# A minibinder against a bacterial TusC homolog

Target, a bacterial TusC homolog: MKKIAFVFHSPPHATSAGREGLDAVLAASAYSDDLAVFFVGEGVLQLVSGQDPKAILSRDYISTFKLLDLYEIESCYVCEQSLAEWGLTSEALLIDVSPLSPQAIGAMWQSFDHIVTF

Starting binder, 64 residues: GPYPFSARVEAEDDDGNPIDLLVLARTHKEEFDKFAALWLKGSPSLRRELRKQVRALKEEIRSQ

Predicted structure:
Amino acid sequence: MKKIAFVFHSPPHATSAGREGLDAVLAASAYSDDLAVFFVGEGVLQLVSGQDPKAILSRDYISTFKLLDLYEIESCYVCEQSLAEWGLTSEALLIDVSPLSPQAIGAMWQSFDHIVTF
Amino acid sequence: GPYPFSARVEAEDDDGNPIDLLVLARTHKEEFDKFAALWLKGSPSLRRELRKQVRALKEEIRSQ
């Protein structure tokens, strides 16, 4: 099976990219465990509830990111520099994700066959 | 710095056949919504049953 990195970089309310990305991760997980999920840049906001009042209509799909636990997707990472830029810690997020430096994330991407962005 | 993000990339299964992840995801969207509702509000026993069902589904798909 090809190794796939699912990278969330879009903010939660402007597009359906976050929901499409989550559904793609869940679907792919049925075929292989050789995948990982990354939240970088504005994508870290996908994991924060109630951050933007205008994004309240998208809140239901943000809590749907908790399905990563149900589907046993353990390789979930977040850019610690992006969290710091928004004044966040990994403990403030809706799901458990492992914080990594931008350099560590870039190095990990070298081991993947495909990188898909949302 | 981080890799620039490119256009979507079609994934492949173990035999090299292309998988359209968006088409696959859309086929299961209603199932994901149903499981999300049950997972978020479910009792511990319901959550154990849901995890058992997801594991069984994965095993069935991978055995084909």

The site centres on two helical stretches of the target, S29 to Y31 and S63 to Y71, with the adjoining loop residues S32, D33 and E72. It combines nonpolar surface, including A30, L67 and L70, with the acidic D33, D69 and E72. The starting binder meets it with two helices, while its strands reach further across the target.

All structures and binding effects here are computational predictions, with no experimental measurement behind them. Each candidate is made from, and compared with, the best design so far, called the reference.

## L24M+R51E

L24M+R51E likely makes the binder much looser than the starting design. In that design, strand residue L24 rests on target A27 and Y31. R51, on the second helix, forms a salt bridge and a backbone hydrogen bond with target D69 and lies against L70 and E72. The candidate has no reliable pose. A glutamate between target D69 and E72 would plausibly be repelled, though this pair alone cannot separate the swaps.

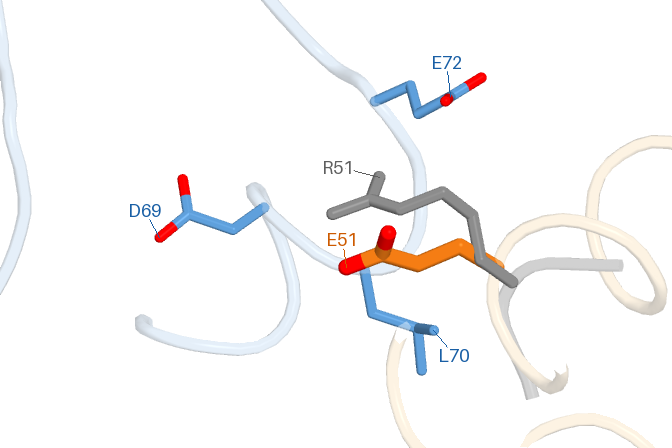
R51E beside target D69, L70 and E72, with the old side chain gray, the new one orange and target residues blue. In every panel, a dashed line is a polar contact in that particular model; some don't hold up in repeat predictions, and the text doesn't count them.

## D13N+R62Y

The prediction flags D13N+R62Y as a possible large loss of affinity. Binder D13 only grazes target M1. R62, near the end of the second helix, hydrogen-bonds to the backbone of target S29 and A30 and pairs with D33. Tyrosine cannot supply that charge or the same array of donors, which may be why no convincing complex emerges.

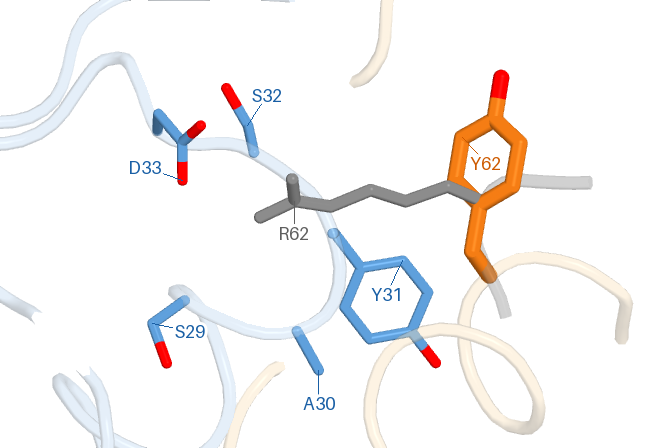
R62Y laid onto the earlier pose, near target S29 to D33.

## I61V

One would expect the I61V variant to bind more tightly than the reference. On the second helix, I61 touches target A30 and Y31; valine, one carbon smaller, keeps only Y31. Elsewhere, binder Y3 gains contact with target C79, and binder I19 with target M1. The shorter side chain may let the binder settle better, although the local contacts do not explain the gain. I61V is carried forward.

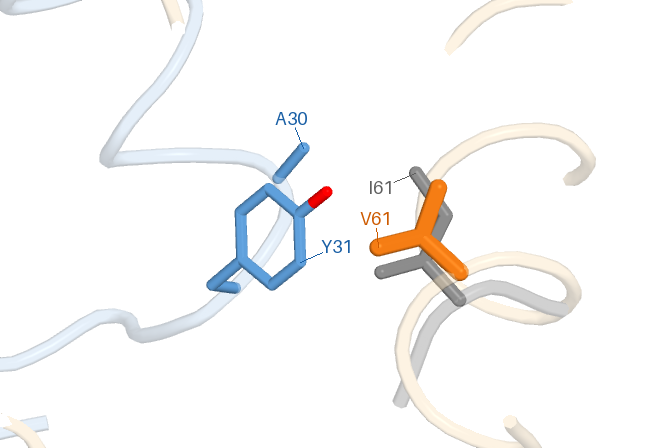
I61V with target A30 and Y31.

## W39Y+K41E

W39Y+K41E likely makes a looser binder than the reference. W39, on the first helix, covers target K66, L67, D69 and L70 and hydrogen-bonds to the K66 backbone. Tyrosine bonds to D69 instead and no longer reaches L67. Binder position 41 has no lasting contact with either side chain. Reduced coverage is a plausible cause, but the charge reversal could also contribute.

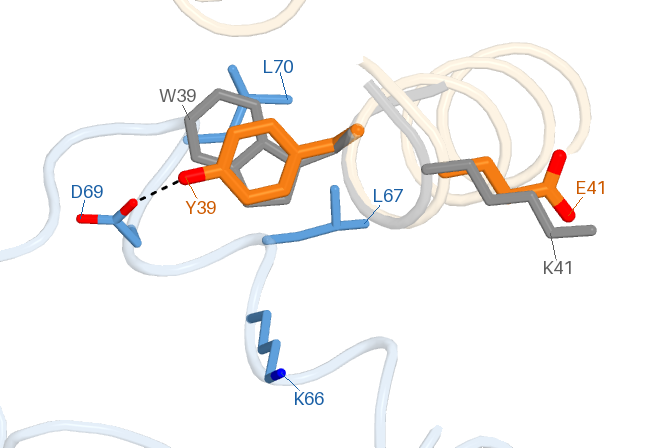
W39Y+K41E, with target K66, L67, D69 and L70.

## L24M+E31W

L24M+E31W is flagged as probably making little difference to predicted affinity. Methionine gives up the contacts of binder L24 with target A27 and Y31, while position 31 on the binder's first helix only brushes target Y71, before and after. The pose shifts, trading some contacts of the binder's opening loop and strand for new ones from its first helix. The reference stands. Since L24M is tolerated here, R51E becomes the likelier cause of the earlier loss.

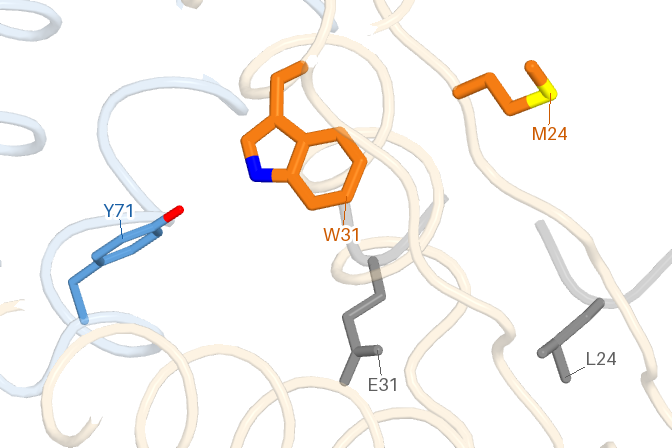
L24M+E31W near target Y71, with the old binder laid onto the new pose.

## W39Y

With W39Y alone, one would expect weaker binding than the reference. Tyrosine again hydrogen-bonds to target D69 and stays against K66 and L70, but loses L67 and the bond to the K66 backbone. The swap is therefore unfavorable even without K41E. In this pose, the larger indole ring appears to fit the target helix better.

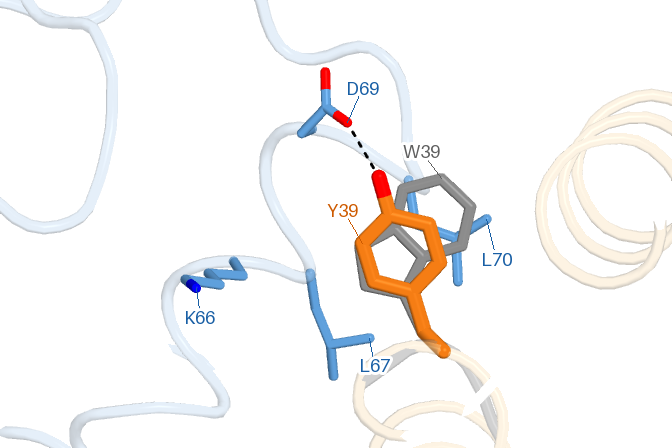
W39Y with target K66, L67, D69 and L70.

## F5H+R62I

F5H+R62I likely loosens binding a great deal, and the candidate cannot be placed with confidence. Binder F5, on the first strand, lies against target H9 in the reference, and histidine makes that position more polar. Isoleucine at 62 can offer neither side-chain hydrogen bonds to target S29 and A30 nor a charge for D33. Suspicion falls on losing R62, though F5H may share the cost.

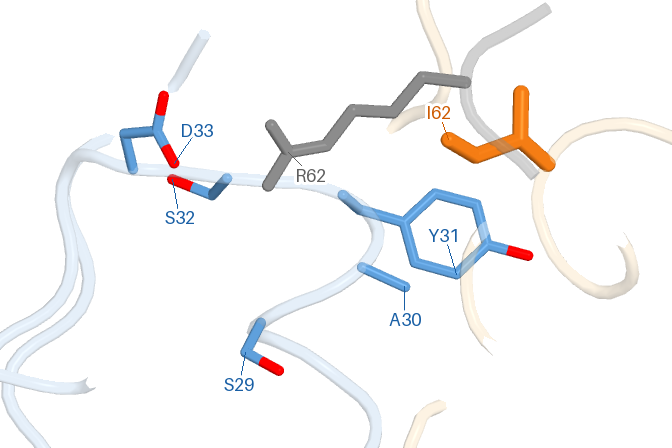
R62I near target S29 to D33.

## L24T+W39Y

The prediction flags L24T+W39Y as a possible affinity gain. Threonine on the binder's strand lets go of target A27 and Y31, and the pose shifts. Y39 now rests on target D69 and L70 without a hydrogen bond. Binder F32 gains target A30 and binder L40 gains L67, while binder Y3 and A11 lose contacts.

Because W39Y alone is unfavorable on the same reference, adding L24T makes the difference, although it has not been tried by itself. Releasing the strand may let the first helix sit better with the smaller ring at 39. Both swaps are carried forward.

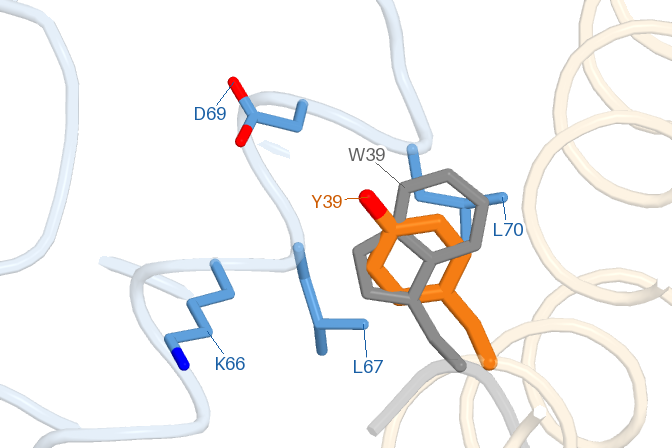
W39Y with target K66, L67, D69 and L70.

## F32R+R62Y

One would expect F32R+R62Y to bind far more weakly than the reference. F32, on the first helix, nestles against target A30 and Y71, a mostly nonpolar setting ill suited to arginine's charge. R62Y again removes the partner of target D33 and the nearby backbone. No dependable pose is found, and either swap could be responsible.

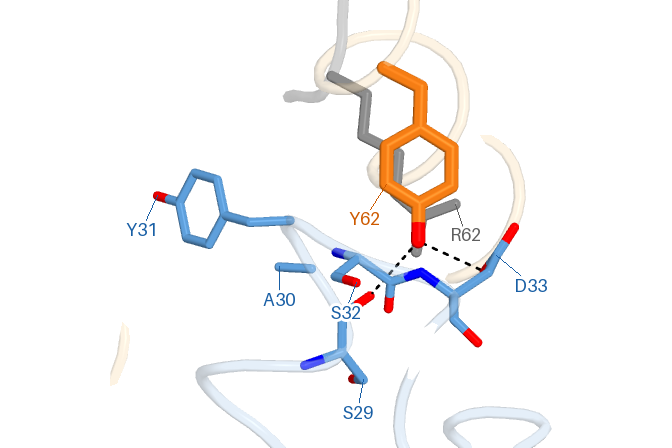
R62Y near target S29 to D33.

## V54A

V54A likely makes the binder much looser. From the second helix, V54 spans target L70 and Y71, whereas alanine reaches only L70. As this is the sole swap, the loss belongs to position 54. Valine's branched side chain probably fills a hydrophobic space that alanine leaves open.

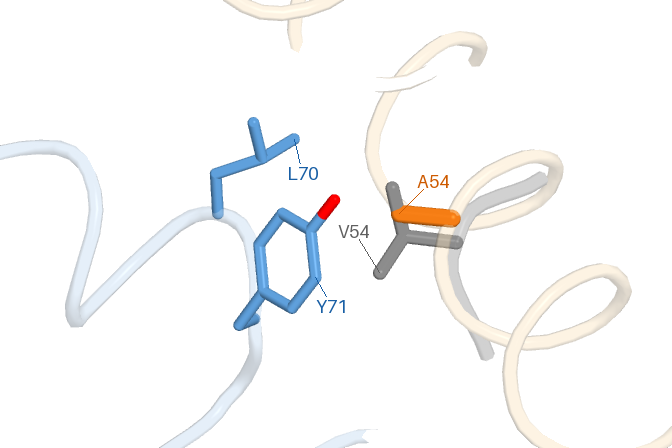
V54A with target L70 and Y71.

## R51I+Q53E

R51I+Q53E is flagged as a possible gain in predicted affinity. In the current reference, binder R51 lies against target D69 and L70 but no longer forms its original salt bridge. Isoleucine contacts L70 and E72, while binder position 53 stays without a steady partner. Binder K58 also gains a hydrogen bond to target S29, and R62 loses its packing against A30.

A compact hydrophobic residue may suit L70 better than an unpaired arginine, though Q53E could help indirectly. Both swaps enter the reference.

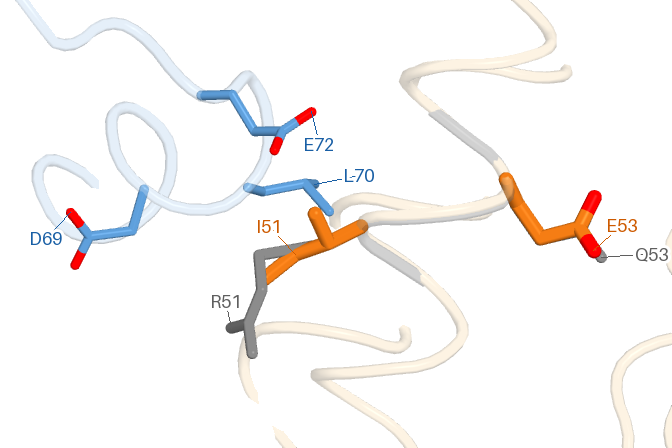
R51I+Q53E, with target D69, L70 and E72.

## Y39V+L50G

One would expect much weaker binding from Y39V+L50G, which yields no trustworthy pose. In the reference, binder Y39 rests on target L70 and binder L50 just skims it. Both swaps remove nonpolar bulk around that leucine, and glycine may also destabilize the second helix. Their shares cannot be separated.

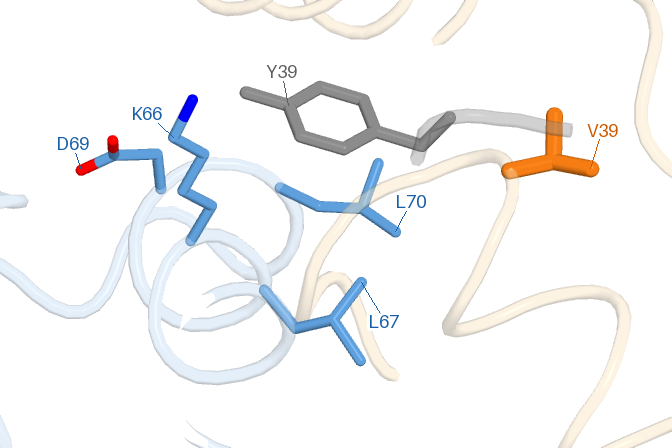
Y39V laid onto the earlier pose, near target K66, L67, D69 and L70.

## A36E+Y39K

A36E+Y39K likely makes a far looser binder than the reference. On the first helix, A36 sits against target L67 and Y39 against L70. The candidate puts charged side chains opposite both leucines and has no well-defined pose. The cost of burying those charges is a reasonable explanation, as is crowding at 36.

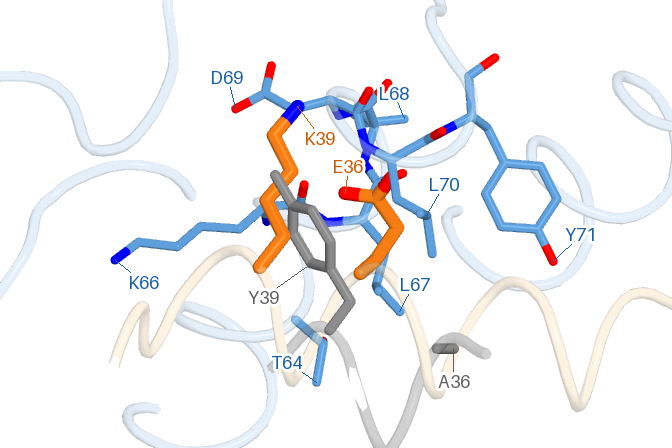
A36E+Y39K laid onto the earlier pose, near target T64, L67, L70 and Y71.

## F32W+L40W

The prediction flags F32W+L40W as a possible steep drop in affinity. Binder F32 fits against target A30 and Y71, and binder L40 against T64 and L67. Tryptophan keeps both positions hydrophobic, yet the complex cannot be modelled reliably. One or both of the larger rings may simply lack room.

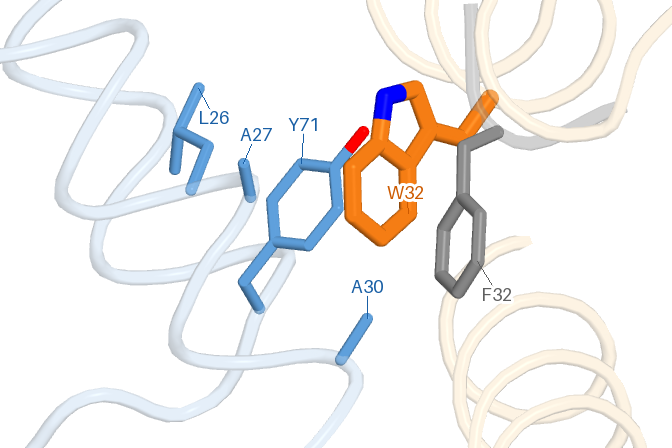
F32W near target L26, A27, A30 and Y71.

## F35I+R62K

One would expect F35I+R62K to bind more weakly than the reference. On the first helix, isoleucine makes firmer contact with target L70 than F35 does. Lysine at 62 preserves the salt bridge to target D33 and touches A30 and Y31, but loses S32 and the hydrogen bonds to the S29 and A30 backbone.

The predicted loss is milder than in the other candidates that replace R62. This suggests that both the charge and the hydrogen bonds of arginine matter, although position 62 is never changed alone.

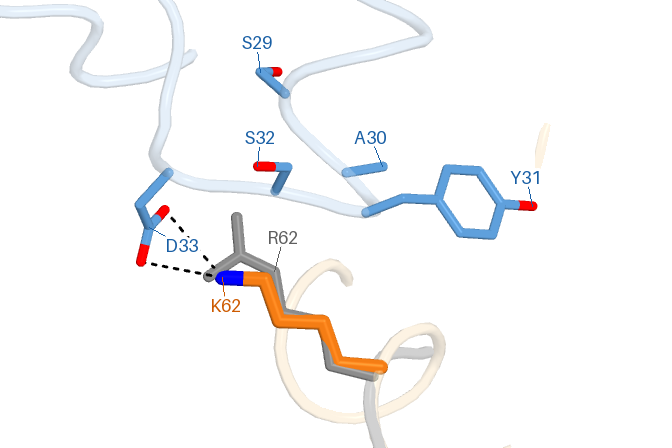
R62K with target S29 to D33.

## A36L+L40F

A36L+L40F likely leaves the binder much looser, with no credible pose. Binder A36 and L40, one helical turn apart, both lie against target L67, and L40 also meets T64. Enlarging them together may push the first helix off the target despite the added hydrophobic surface.

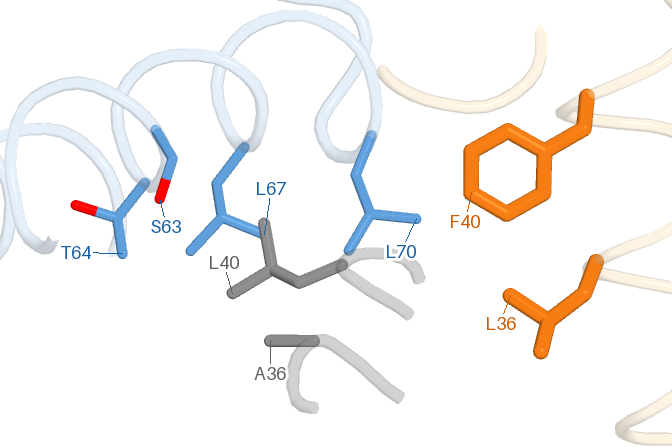
A36L+L40F laid onto the earlier pose, near target S63, T64, L67 and L70.

## What this target wants from a binder

The best design carries L24T+W39Y+R51I+Q53E+I61V. It is predicted to bind far better than the start, with a confidently modelled interface made by its two helices.

Final sequence: GPYPFSARVEAEDDDGNPIDLLVTARTHKEEFDKFAALYLKGSPSLRRELIKEVRALKEEVRSQ

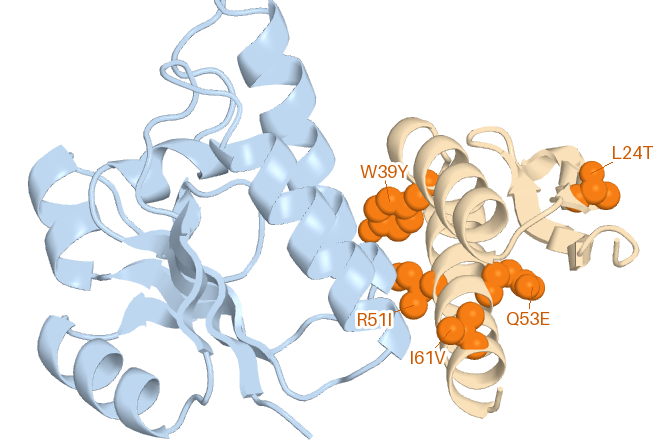
The final complex, with the target pale blue, the binder pale orange and side chains that differ from the start as orange spheres.

The predictions favor a closely fitted nonpolar face over target A30, L67, L70 and Y71. On the binder's first helix, that means phenylalanine at 32, a small residue at 36, an aromatic at 39 and leucine at 40. Tyrosine at 39 is favored only alongside L24T. On the second helix, branched side chains suit positions 51, 54 and 61, with single swaps supporting valine over alanine at 54 and over isoleucine at 61.

Positive charges border this face. Binder R55 pairs with target E72, and K58 hydrogen-bonds to S29 and the Y71 backbone, though neither is varied here. Arginine appears best at 62, where it engages both target D33 and the backbone of S29 and A30.

The predictions argue against an acid at 51, charges facing the nonpolar patch, extra bulk at 32, 36 and 40, and trimming side chains around target L70 and Y71. Most of these warnings come from paired swaps, so they are firmer for the combinations than for any one position.